# Mutational analysis of a minibinder against protein adenylyltransferase

The target was protein adenylyltransferase.

Target sequence: MSDQMQPVNERIIDILRKNGVKRASFFGSIVRGEMTEDSDVDLLVEFEGRRSLLDLAHLKNELEDAVNRRVDLLTYKSIHPLLKDRILAEQVPII

Starting binder sequence: MSADERFVRSIIRRMKALSPGELAEFRREAGRIILRQLASIRQRHRGSPHMRGLVDEAEAAFNA

Computed backbone of the complex, before any changes:
Amino acid sequence: MSDQMQPVNERIIDILRKNGVKRASFFGSIVRGEMTEDSDVDLLVEFEGRRSLLDLAHLKNELEDAVNRRVDLLTYKSIHPLLKDRILAEQVPII
Amino acid sequence: MSADERFVRSIIRRMKALSPGELAEFRREAGRIILRQLASIRQRHRGSPHMRGLVDEAEAAFNA
Repeated sequence: MSDQMQPVNERIIDILRKNGVKRASFFGSIVRGEMTEDSDVDLLVEFEGRRSLLDLAHLKNELEDAVNRRVDLLTYKSIHPLLKDRILAEQVPII
Repeated sequence: MSADERFVRSIIRRMKALSPGELAEFRREAGRIILRQLASIRQRHRGSPHMRGLVDEAEAAFNA
């Protein structure tokens, strides 16, 4: 990952930690090296404690503002069963 | 068999087992991610007519 990607990752990590995320990983096109200008940033997160759907929506919006593109935000509980093994196999931890 | 082929086959198998209502829910819950995964697999295997055929089948079943 180039040095220019480090500041974006640091901003994402700061936002995640501020919002009570104890573990987080990228998955999808960013980890496969297939990102385009239209690609979403795909994040898998695990919160410390419970979070409402409103909390998730606020976090998603804050992340999108920071990276200037759409963010798909999943928790381990929200992964569809058919995707779970694949996402867990390709994920790259950032926290 | 590759992990990509195993995934595509599992998608086809699951969609064929779902009722129309369950398939609609499956599309709403996971459809965007699955279609992006299929597109990525198609690109990685663009030199394989076999894999192209499987991805075509999965996409057709998904959009049926």

All complexes were modelled, and the binding outcomes drawn from them were predictions rather than measurements.

## 1. R14M/R36F

With R14M/R36F, the predicted association with the target deteriorated. In the parent, binder R14 on helix 1 lay against target L82, while binder R36 on helix 2 formed salt bridges with target D40, D42 and D72. The candidate could not be placed reliably. Removing a positive charge from this acidic cluster was a plausible cause, although the two mutations were not separated here.

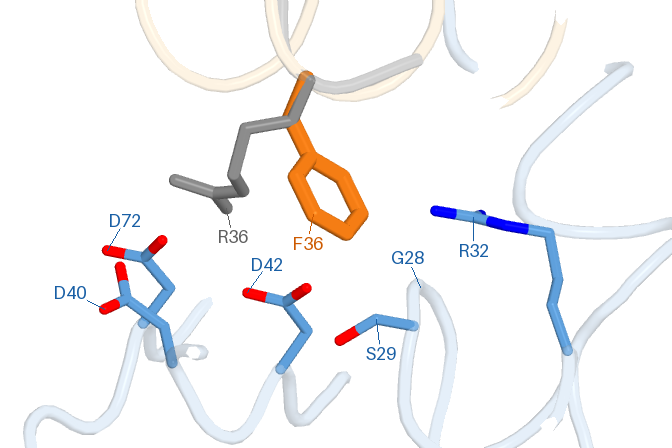
R36F laid onto the parent's pose, with the old side chain gray, the new one orange and target residues, including D40, D42 and D72, blue. In every panel, a dashed line is a polar contact in that particular model; the text counts only contacts that most of the models share.

## 2. R36I

The binder bearing R36I was predicted to bind less well than the parent. Isoleucine could not replace the salt bridges to target D40, D42 and D72, and no dependable binding mode emerged. Since binder R14 was intact, losing R36 appeared sufficient to weaken the design.

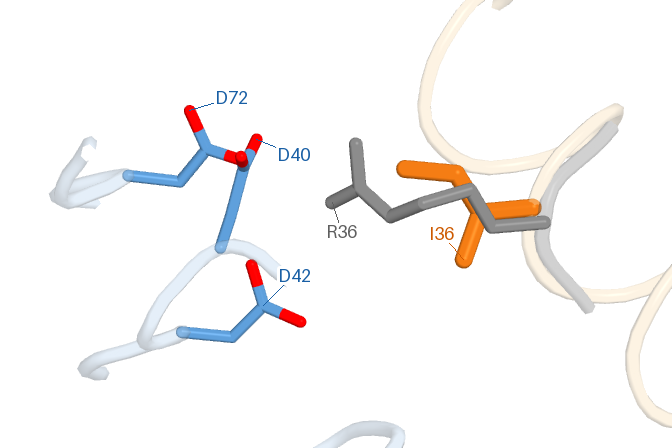
R36I beside target D40, D42 and D72.

## 3. F7I

Against the target, the F7I variant performed worse than the parent in the predictions. Binder F7, on helix 1, had rested against target L83 and R86, whereas the candidate's placement was uncertain. The shorter, branched isoleucine may have been less able to reach and engage target R86.

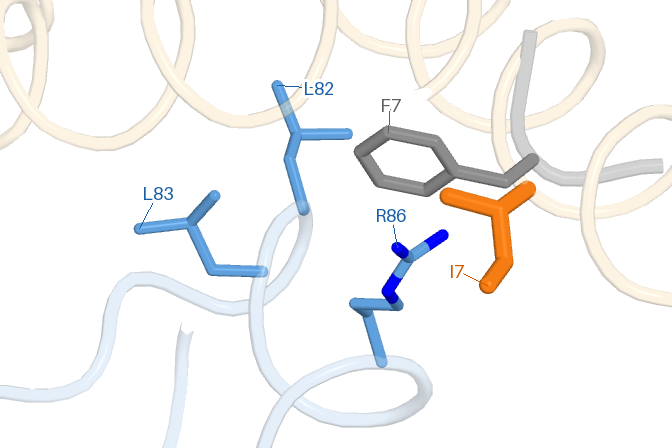
F7I with target L82, L83 and R86.

## 4. I41L

With I41L, the modelled association seemed to hold, and the parent was retained. Binder I41, on helix 2, had leaned on target R86, which leucine only grazed. Binder R32 also lost its salt bridge to target D40, and binder Q37 its packing against target R86, without evident cost.

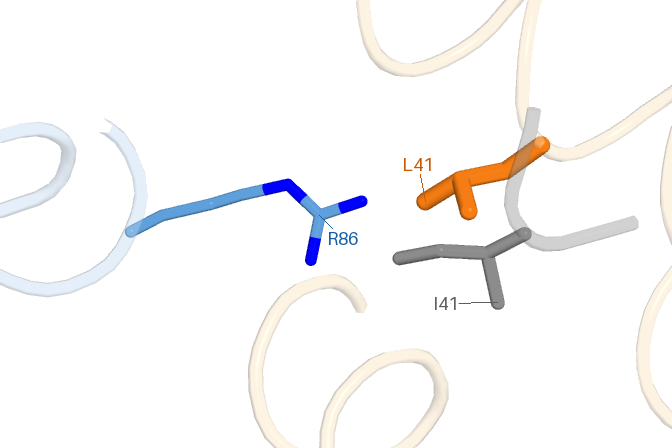
I41L next to target R86.

## 5. R32F

The binder bearing R32F was expected to bind more weakly than the parent. Binder R32, one helical turn from R36, had paired with target D40 and D72. With phenylalanine there, the complex was poorly defined, suggesting that the acidic cluster favored a positive partner at this position too.

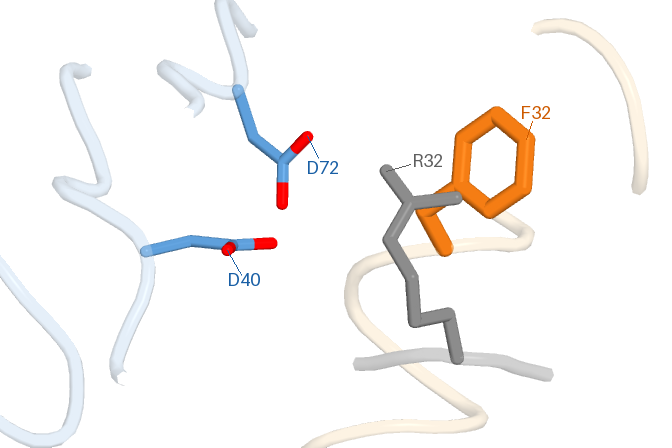
Binder mutation R32F with target D40 and D72.

## 6. I34L

The I34L variant was predicted to perform far better than the parent and replaced it. On helix 2, isoleucine had pressed against target L83, while leucine made only marginal contact. However, binder A30 now reached target L83, and binder I33 reached target I87. Leucine branches farther from the backbone and suits helices better, so it may have let neighboring residues settle onto this hydrophobic surface.

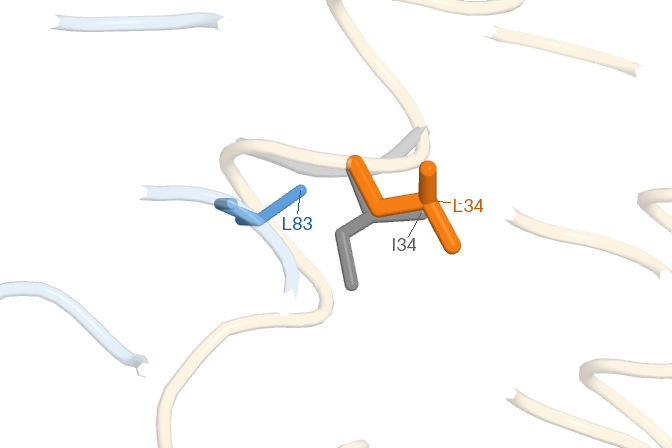
I34L beside target L83.

## 7. M15L

With M15L, the computed association appeared unchanged, and the mutation was not kept. Binder M15, on helix 1, had no persistent target contact, and leucine merely brushed target L82, consistent with a conservative exchange at the edge of the interface.

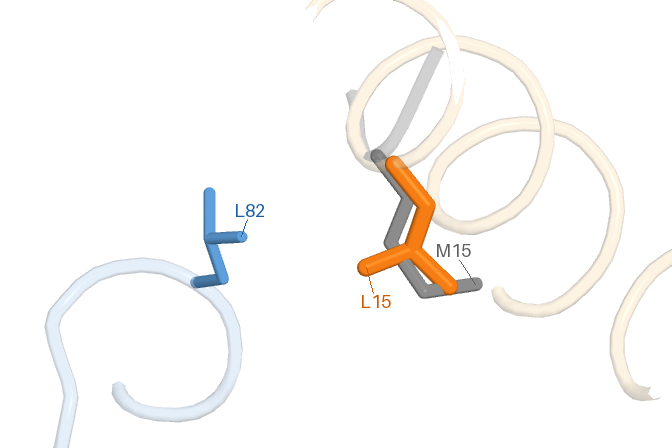
M15L near target L82.

## 8. A3P

The binder bearing A3P was predicted to bind about as well as the parent, which stayed in place. Both residues only skimmed target R86. Proline is often tolerated in a helix's first turn, which may explain its neutrality at the start of helix 1.

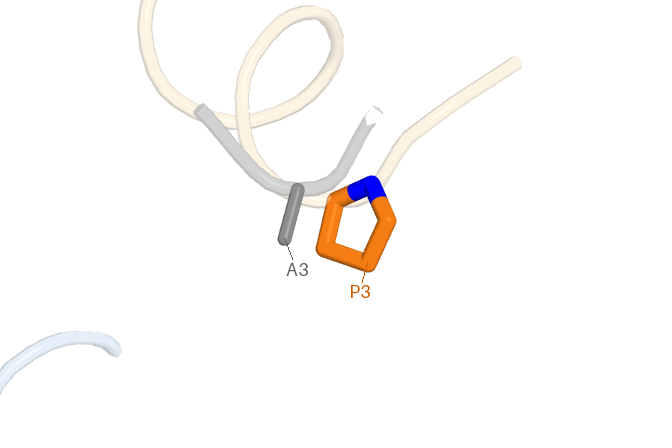
A3P, with no target residue close enough to be drawn.

## 9. I11Q

Against the target, the I11Q variant performed far worse than the parent in the models. Binder I11, on helix 1, had contacted target L82, and the candidate had no reliable bound arrangement. A polar amide was probably ill suited to a site facing leucine.

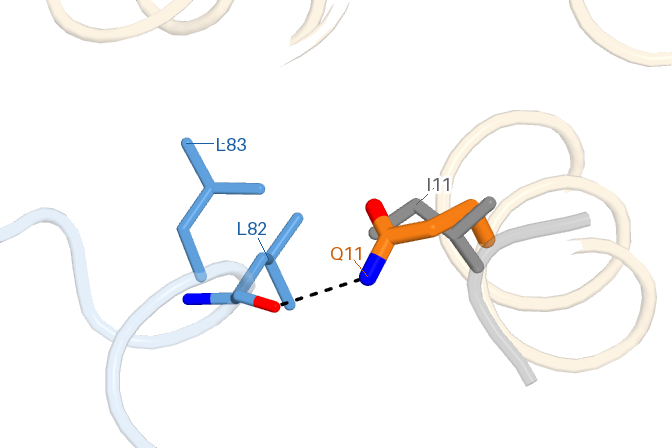
I11Q with target L82 and L83.

## 10. D4E/A30M

With D4E/A30M, the predicted association deteriorated sharply. Binder position 4, on helix 1, kept its salt bridge to target R86. On helix 2, methionine retained alanine's contacts with target H80 and L83 and added L74. Other contacts formed too, but binder I11 lost its packing against target L82, as did binder I33 against target I87. The larger hydrophobic side chain may have shifted the binder, although a contribution from D4E could not be excluded.

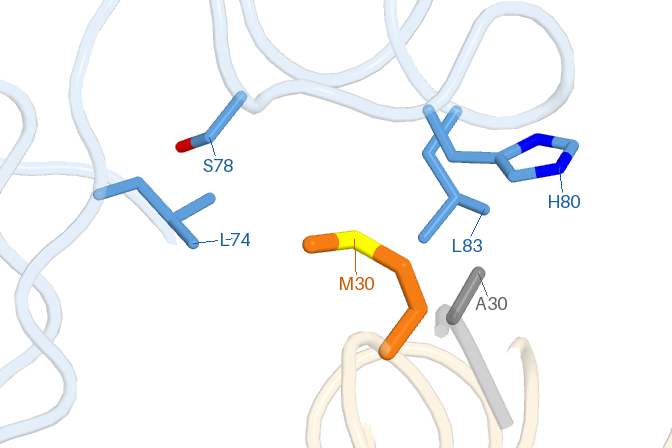
A30M among target L74, S78, H80 and L83.

## 11. A30Q

The binder bearing A30Q was predicted to bind better than the parent, and the mutation was carried forward with I34L. Alanine had offered only nonpolar contact with target H80 and L83. Glutamine lay against target I79 and H80 and hydrogen-bonded to the backbone of S78 and H80. Binder R14 also gained a hydrogen bond to the target P81 backbone. These bonds apparently outweighed the packing lost by binder F7 and I33 against target L83 and I87, respectively.

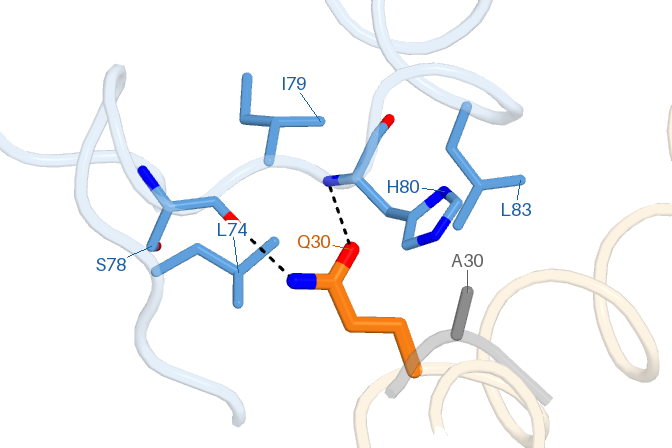
A30Q with target L74, S78, I79, H80 and L83.

## 12. I41K

The I41K variant performed on par with the parent in the predictions and was not adopted. Isoleucine had scarcely met target R86, whereas lysine placed a like charge beside it. Target R86 lost its bonds to binder D4 and Q37 but also its unfavorable proximity to binder R44, which may have partly compensated.

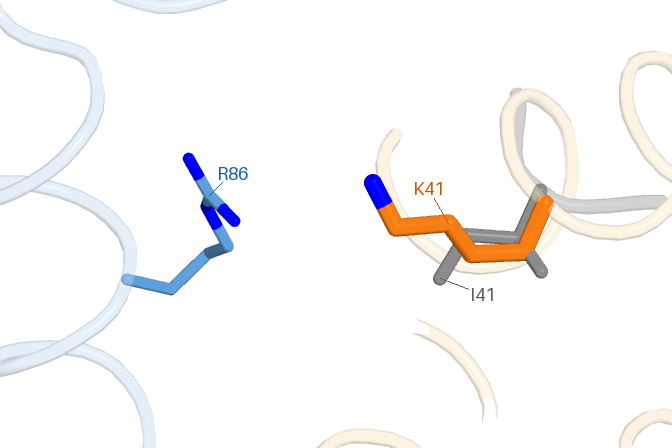
I41K beside target R86.

## 13. F7E

With F7E, the modelled association seemed to hold, leaving the parent unchanged. Packing against target R86 gave way to a salt bridge, an interaction unavailable to the isoleucine tried on an earlier parent. Binder M15 replaced I11 against target L82, while binder Q37 lost hydrogen bonds to target R86 and E90. Gains and losses plausibly balanced.

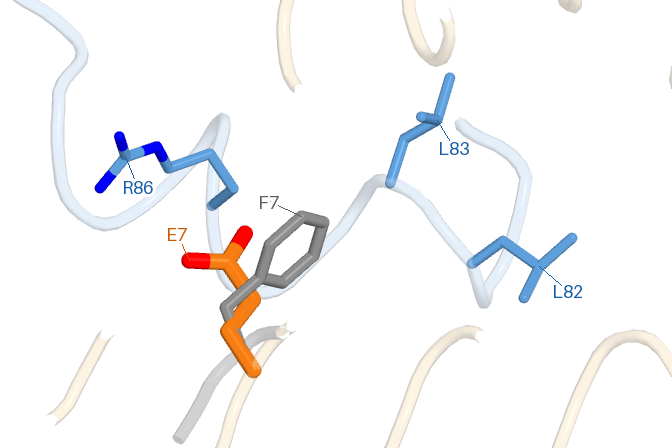
F7E with target L82, L83 and R86.

## 14. Q30L

The binder bearing Q30L was expected to bind far more weakly than the parent, and it could not be positioned with confidence. Leucine resembles glutamine in size, but its side chain could not hydrogen-bond to the backbone of target S78 and H80. This suggested that glutamine's advantage came from its amide rather than its bulk.

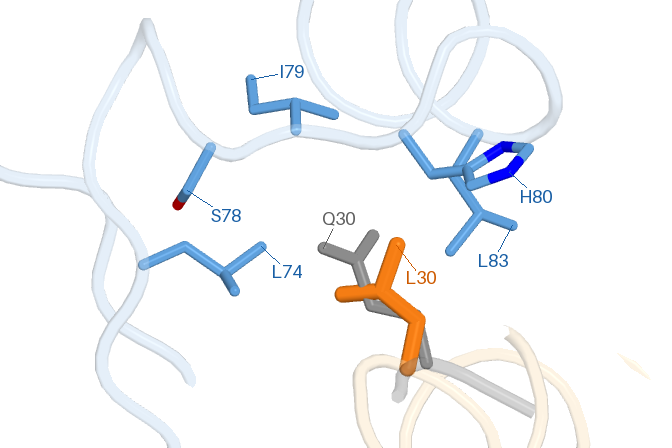
Q30L among target L74, S78, I79, H80 and L83.

## 15. I11A/R36K

Against the target, the I11A/R36K variant was predicted to outperform the parent, and both mutations were kept. Lysine preserved the salt bridges to target D40, D42 and D72. Alanine largely withdrew from target L82, but binder F7, M15 and L18 gained contacts with target L83, L82 and H80, respectively, while binder R14 lost its bond to the target P81 backbone. A smaller residue may have let helix 1 reseat, but neither mutation could be credited alone.

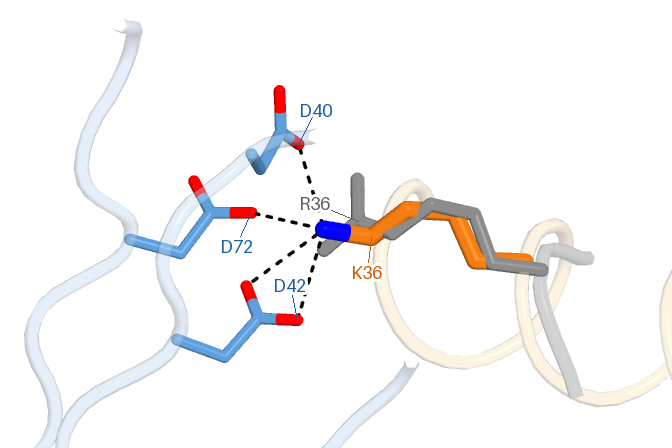
R36K beside target D40, D42 and D72.

## 16. A11V

With A11V, the computed association remained similar, and alanine was retained. Both side chains made only glancing contact with target L82. Binder R14 regained its bond to the target P81 backbone, while binder L18 and Q37 lost packing against target H80 and R86, respectively. The position appeared to accept either small nonpolar residue.

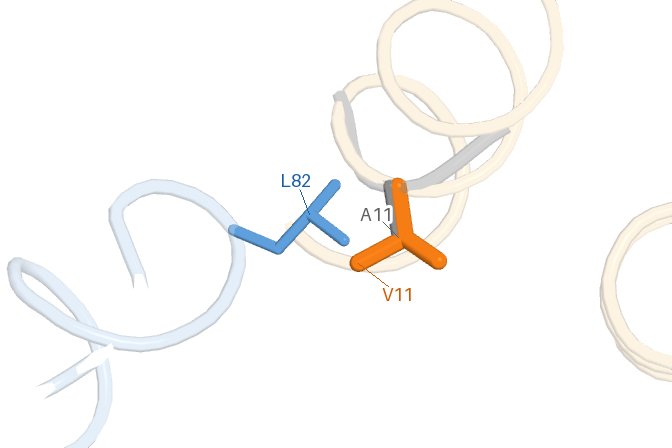
A11V near target L82.

## 17. Q43R

The binder bearing Q43R was predicted to bind about as well as the parent and did not replace it. Binder Q43, on helix 2, had no lasting target contact, whereas arginine formed a salt bridge with target E34. Peripheral ion pairs compete with water, which may explain the lack of benefit.

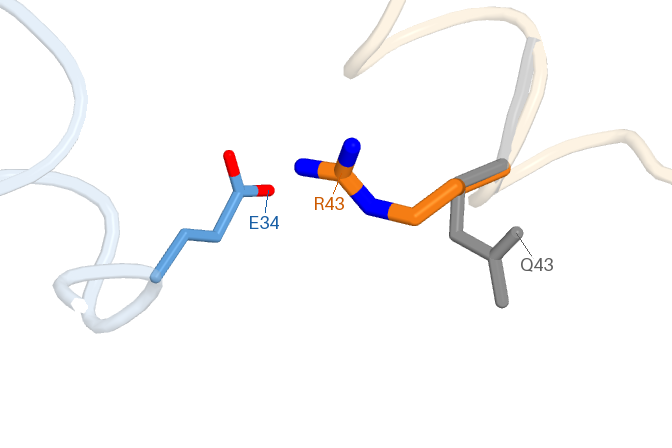
Q43R next to target E34.

## 18. I41D/R44K

The I41D/R44K variant performed on par with the parent in the models and was not carried forward. Aspartate turned a faint contact with target R86 into a salt bridge. Binder R44, on helix 2, had paired with target E34 while lying near the like charges of target R32 and R86; lysine engaged none of them steadily. The rearranged charges brought no apparent net gain.

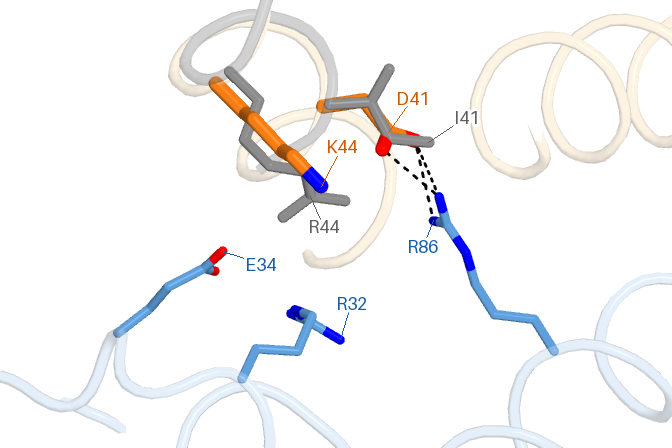
I41D/R44K with target R32, E34 and R86.

## Final design and target preferences

The best design carried I11A/A30Q/I34L/R36K and was predicted to bind far better than the starting binder, with a confidently modelled interface.

Final binder sequence: MSADERFVRSAIRRMKALSPGELAEFRREQGRILLKQLASIRQRHRGSPHMRGLVDEAEAAFNA

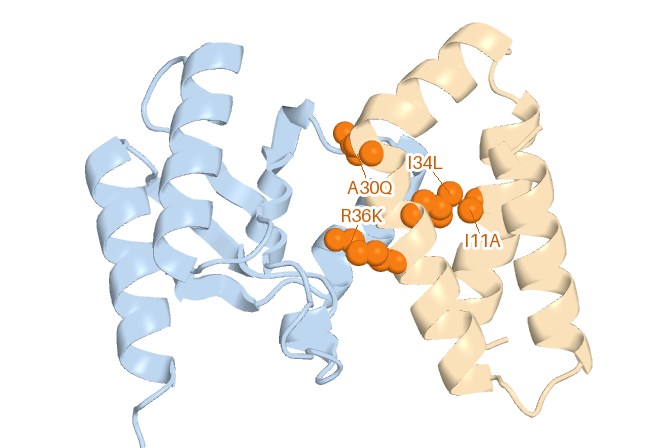
The final complex, with the target pale blue, the binder pale orange and side chains that differ from the start as orange spheres.

The predictions favored positive side chains at binder positions 32 and 36, facing the cluster of target D40, D42 and D72; either arginine or lysine served at 36. They also favored glutamine at binder position 30, where it bonded to the backbone of target S78 and H80, and leucine over isoleucine at 34. Nonpolar binder residues F7, M15, L18, F26, I33 and L34 covered the surface around target H80, L82 and L83, while binder position 11 suited a small nonpolar residue.

Binder D4, Q37 and S40 added polar contacts around target R32, E34, R86 and E90, although none was tested alone. Binder position 41 tolerated varied chemistry, and candidates with new salt bridges at 7, 41 or 43 brought no predicted gain. The substitutions to avoid, according to the predictions, were hydrophobic residues at binder positions 32 and 36, leucine and possibly methionine at 30, glutamine at 11 and isoleucine at 7.